Client: The target is a DUF4325 domain-containing protein from Burkholderiales: MGLIRVLDHVERCYNATDGQIIHDVIEKHWHGGESVTLSFDGVDSVPSSFVNVALISFLDQYDFEEIKRKLRFVRTSSQINEMIRTRFSFEAKRKADEVH

The starting design is a 65-residue minibinder: SEEEEEEERRIRREIPWLKVMIREAKRKLKRMLRSGGASEEEIEEIRRKLTSLIIEFMIDQMLQN

Where do they meet?

Consultant: The binder's second helix lays I55, M58, I59, M62 and L63 along a hydrophobic target patch around F64, F73 and F88. Beside it, binder E56 and D60 pair with target R85, and E56 also reaches K93. These structures and all effects on binding are computed estimates, untested by experiment.

Client: What happens in the first round, with E44→R + E56→D?

Consultant: The pair is predicted to be neutral, so the start remains the current lead. Binder position 44 makes no stable contact either way. The shorter D56 keeps its links to target S89 and K93 but loses the R85 salt bridge, while binder E7 gains a hydrogen bond to target N81.

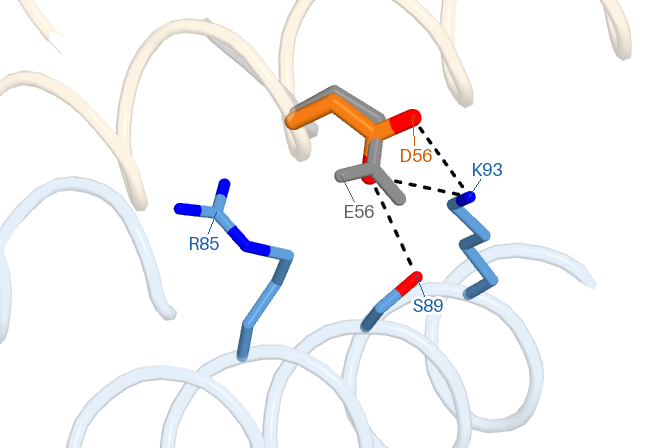
E56→D beside target R85, S89 and K93, with the old side chain gray, the new one orange and target residues blue. Dashes in these pictures mark polar contacts in a single prediction; the description keeps to bonds found in a majority of the models.

Client: And E4→R + K26→R + M58→W?

Consultant: Predicted affinity rises, making this the current lead. R4 hydrogen-bonds to target T76, where E4 had no regular partner, and position 26 stays out of contact. W58 covers target F64, E65 and K68 as methionine did, though binder Q61 loses its hold on K68. The new bond or the broader ring may help, but neither is isolated here.

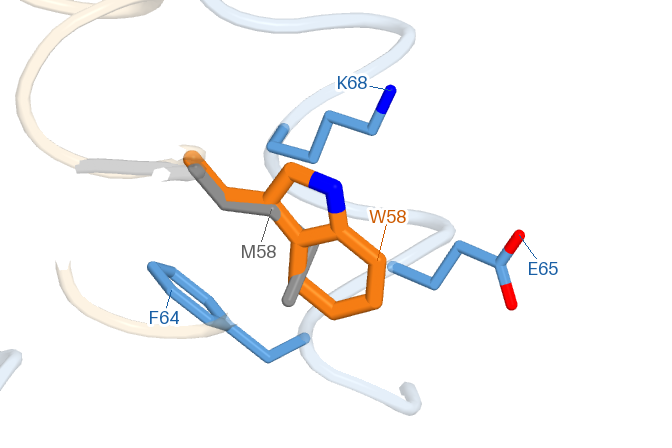
M58→W with target F64, E65 and K68.

Client: What about E7→D + N65→E?

Consultant: This version is predicted to bind worse and is dropped. D7 loses glutamate's light contact with target S78 and N81. The binder's last residue stops brushing target F73, V74 and R75 and forms a salt bridge with R72, which apparently does not compensate.

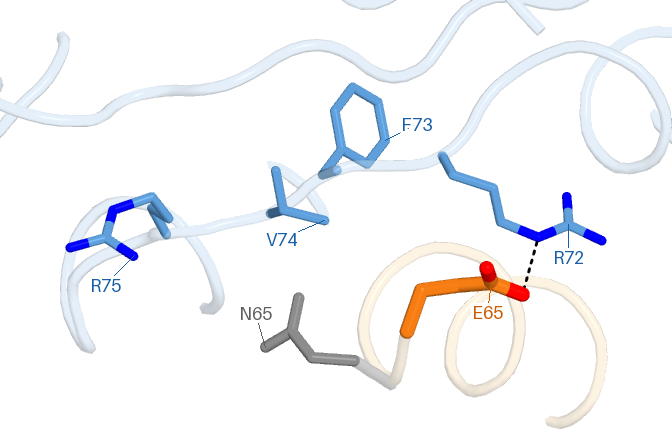
Binder N65→E with target R72, F73, V74 and R75.

Client: How does Q61→M fare?

Consultant: The swap is predicted to be tolerated, without displacing the current lead. Glutamine only grazes target K68 and R72, and methionine grazes just R72, so there seems little to gain or lose.

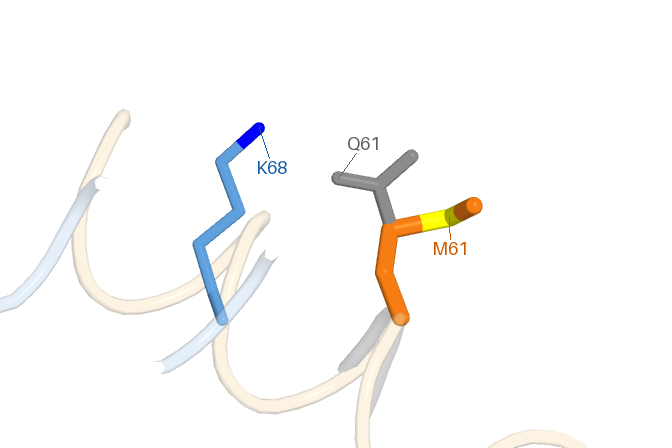
Q61→M beside target K68.

Client: What comes of D60→A + L63→D?

Consultant: Predicted affinity falls steeply, and neither swap is kept. No reliable bound arrangement emerges, so the explanation rests on the old contacts. Alanine cannot keep D60's salt bridge to target R85, and aspartate puts a charge where L63 nestles against target F73, N81 and I84. Either could be costly.

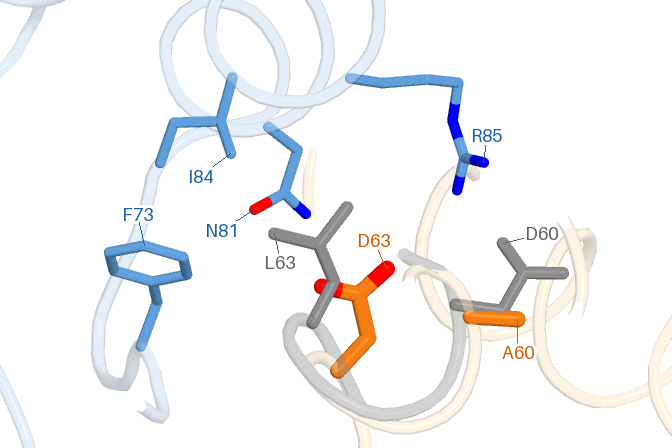
D60→A + L63→D laid onto the earlier design's pose, with target F73, N81, I84 and R85.

Client: And E8→Q alone?

Consultant: It is predicted to be beneficial and joins the current lead. E8 has no lasting target contact, and Q8 only skims target N81. Removing a charge from an acidic stretch of the binder might help, but the contacts do not explain the gain.

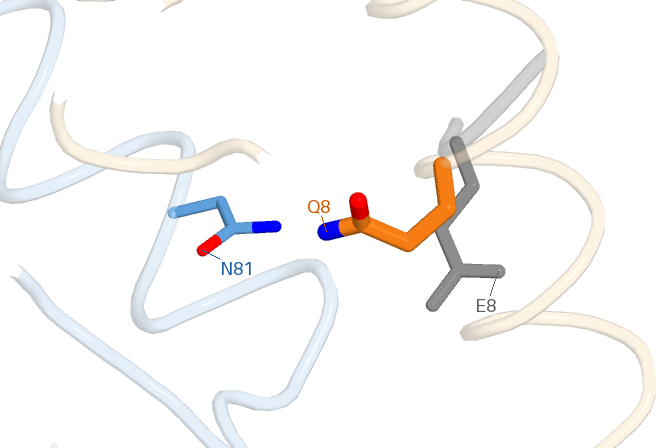
E8→Q beside target N81.

Client: What does E7→D + Q8→S + I59→V do?

Consultant: The modelled interface deteriorates sharply, so the current lead stands. D7 gains a hydrogen bond to target N81, while S8 loses touch with it. Valine, one carbon smaller than isoleucine, keeps target F64 and R85 but misses F88 and S89, and binder E56 loses its bridge to R85. Poorer central packing is a plausible cause, though the swaps are not separated.

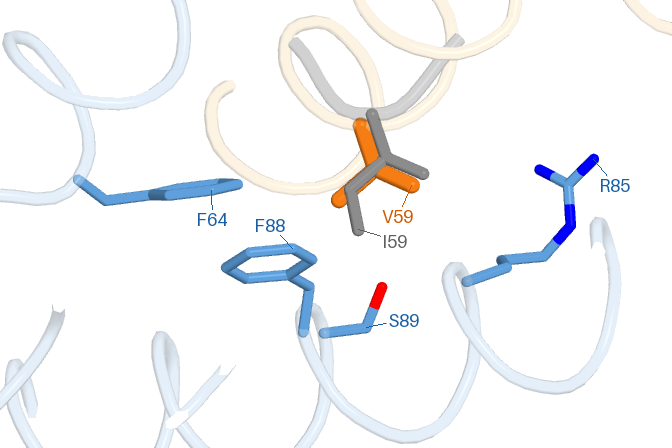
I59→V with target F64, R85, F88 and S89.

Client: How about E14→M + W58→M?

Consultant: Predicted affinity holds about level, and the current lead keeps E14 and W58. M14 gives up a faint contact with target R85, while M58 lies against target F64, E65 and K68 just as tryptophan does. That cautions against crediting tryptophan alone for the earlier gain.

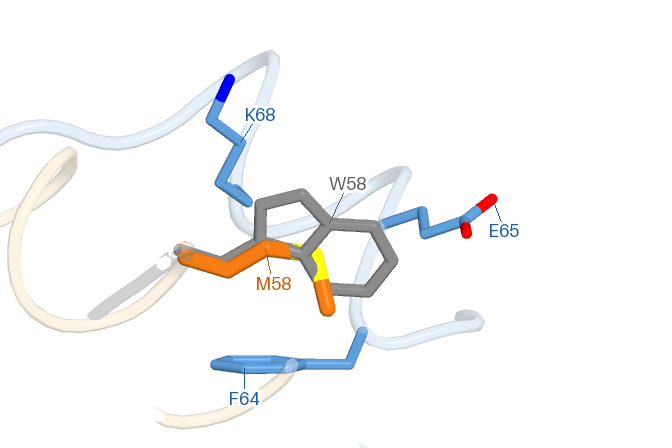
W58→M with target F64, E65 and K68.

Client: What follows from E56→L + I59→G?

Consultant: Together they are predicted to be severely damaging and are discarded. The binder cannot be placed with confidence. Leucine cannot reproduce E56's salt bridges to target R85 and K93 or its hydrogen bond to S89. Glycine removes the side chain resting on target F64 and F88, and may also loosen the helix.

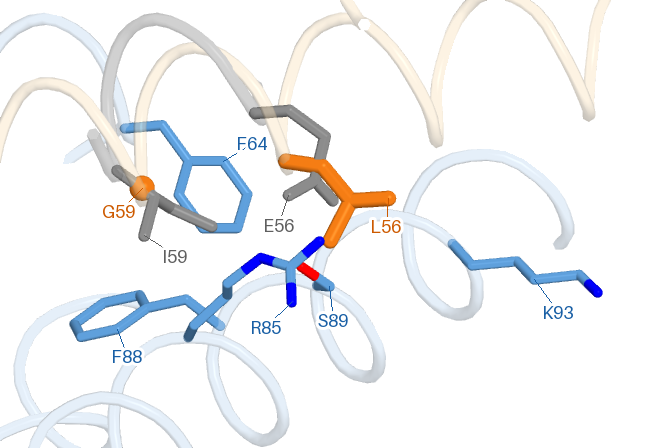
E56→L + I59→G with target F64, R85, F88, S89 and K93.

Client: And the round with I55→A + E56→D + I59→V?

Consultant: That design is predicted to bind far worse and is set aside. A55 retains target F64 but loses A92 and K93. D56 loses both salt bridges, and V59 trades target S89 for I84. Since D56 appeared in a neutral pair earlier, I suspect the two smaller hydrophobic side chains, or the combined shortening of all three.

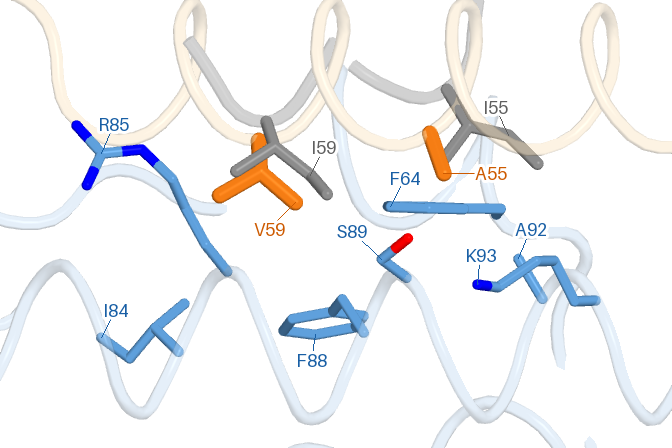
I55→A + I59→V with target F64, I84, R85, F88, S89, A92 and K93.

Client: What is the effect of M62→Q?

Consultant: It is predicted to be strongly deleterious, so methionine stays. M62 sits among target F64, K68, L71, F73 and F88, with a backbone hydrogen bond to F73. The variant has no dependable placement. Glutamine is similar in length, so its polar amide probably suits this largely hydrophobic pocket poorly.

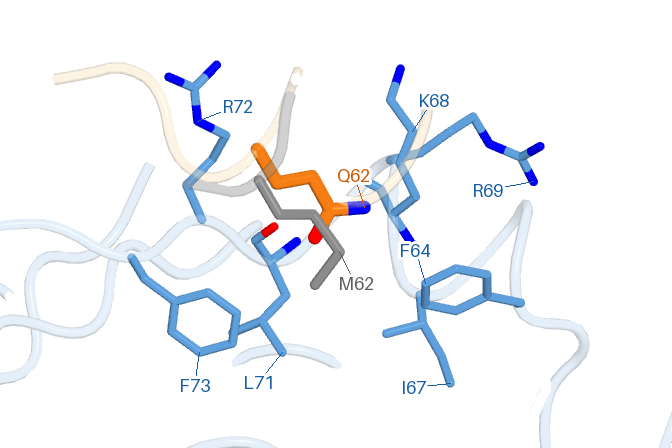
M62→Q laid onto the earlier design's pose, with target F64, I67, K68, R69, L71, R72 and F73.

Client: And W58→D?

Consultant: Predicted affinity falls, and W58 is retained. Aspartate still meets target F64 and gains a salt bridge to K68, but it brings a negative charge near target E65. Binder M62 also loses contact with target F88. Repulsion and reduced packing may outweigh the new bridge.

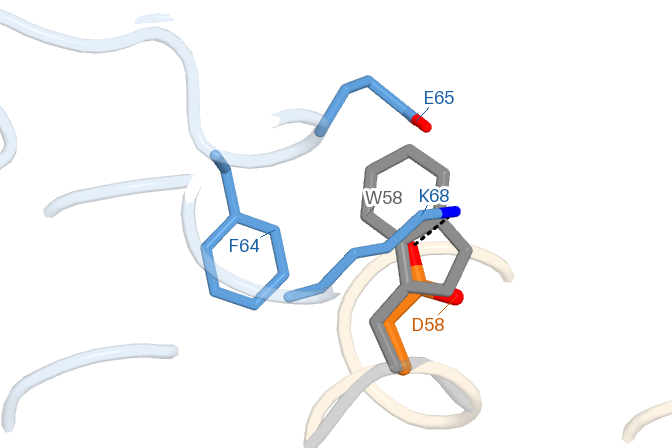
W58→D with target F64, E65 and K68.

Client: What does E7→D + N65→E do on the current lead?

Consultant: Here the modelled interface improves, and both swaps are carried forward. D7 hydrogen-bonds to target S78 and N81, which E7 only brushes. Binder E65 rests on target V74 as asparagine does, but bonds to the backbone of R75 instead of F73. Only E8→Q separates this design from the earlier one with these swaps, suggesting that their value depends on that neighbor.

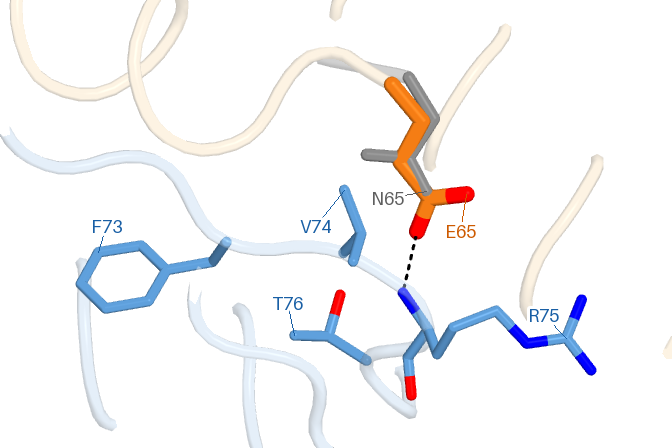
Binder N65→E with target F73, V74, R75 and T76.

Client: How does D7→H + D60→Q turn out?

Consultant: It is predicted to be highly damaging, leaving the current lead unchanged. With no trustworthy bound structure, I can only infer that histidine disrupts D7's bonds to target S78 and N81, while glutamine forfeits the salt bridge to R85. Their shares of the loss are unknown.

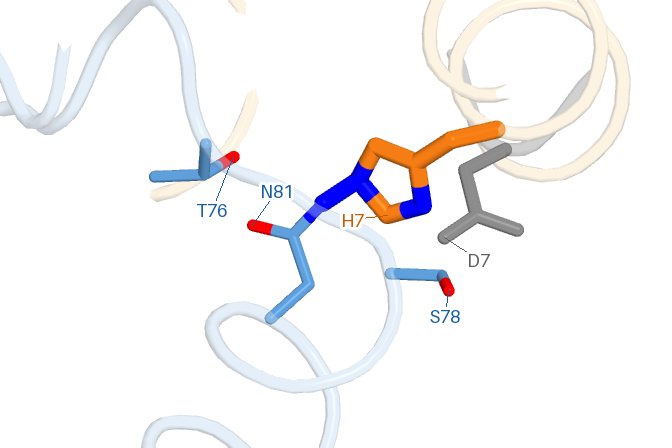
D7→H with target T76, S78 and N81.

Client: And R4→Q + R13→A + E44→R?

Consultant: The set is predicted to be neutral and is not adopted. R4 lies against target R75 and T76, close to R75's like charge. Q4 leaves R75 and hydrogen-bonds to the T76 backbone, perhaps an even trade. Binder positions 13 and 44 have no persistent target partner before or after.

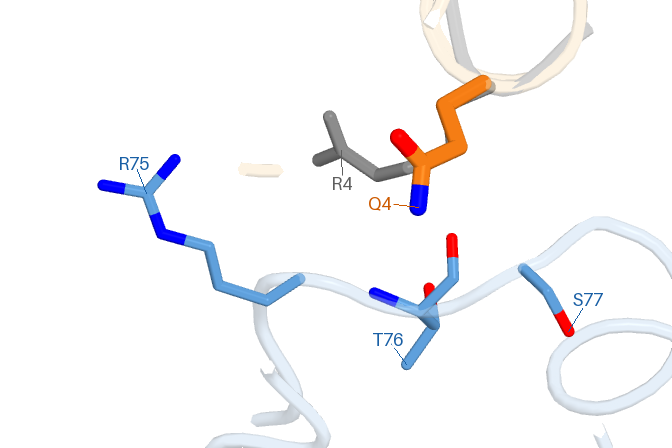
R4→Q with target R75, T76 and S77.

Client: What about I55→Y + I59→S?

Consultant: Predicted affinity falls sharply, so the current lead keeps both isoleucines. I55 rests on target F64, A92 and K93, and I59 on target F64, R85, F88 and S89. The variant's position on the target is uncertain, but the bulky tyrosine may crowd its site, while the small, polar serine probably leaves hydrophobic surface uncovered. Neither swap is isolated.

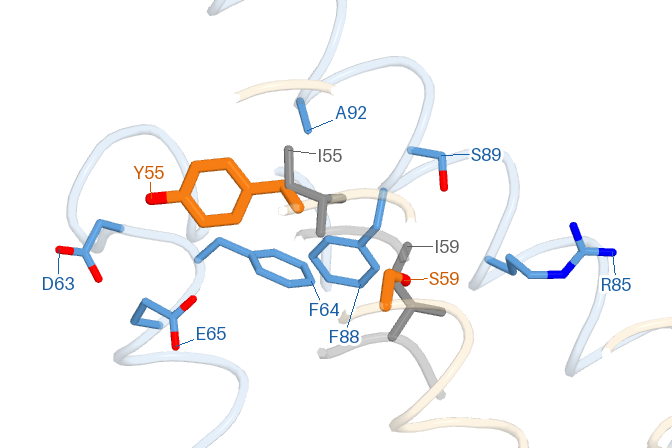
I55→Y + I59→S with target D63, F64, E65, R85, F88, S89 and A92.

Client: Which design comes out best overall?

Consultant: The one carrying E4→R + E7→D + E8→Q + K26→R + M58→W + N65→E. It is predicted to bind far better than the start, with a confidently modelled interface. Its sequence is: SEEREEDQRRIRREIPWLKVMIREARRKLKRMLRSGGASEEEIEEIRRKLTSLIIEFWIDQMLQE

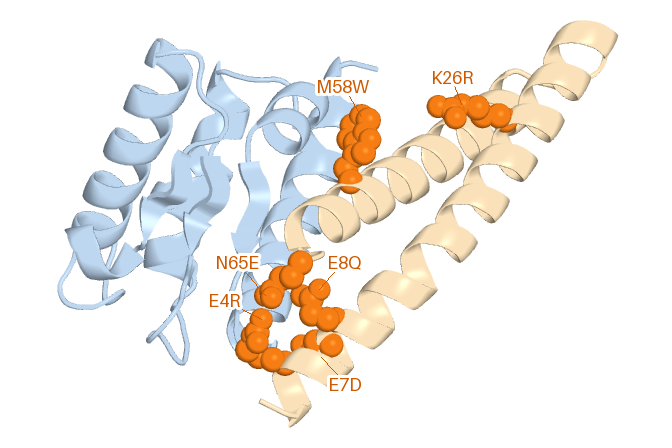
The final complex, with the target pale blue, the binder pale orange and side chains that differ from the start as orange spheres.

Client: So what does this target want from a binder?

Consultant: The predictions favor a hydrophobic helix face, with binder I55, I59, M62 and L63 covering the patch around target F64, F73 and F88. The evidence is cleanest for M62, as the others change only in combinations. Binder position 58 accepts tryptophan or methionine, and 61 glutamine or methionine.

Around that face, they favor acidic residues at binder 56 and 60, facing target K93 and R85. With Q8 present, they also favor D7 near target S78 and N81 together with binder E65 beside target V74 and R75.

They argue against putting polar or charged groups into the hydrophobic face, against combinations that shrink I59 or remove D60's charge, and against assuming that an extra salt bridge means a better design.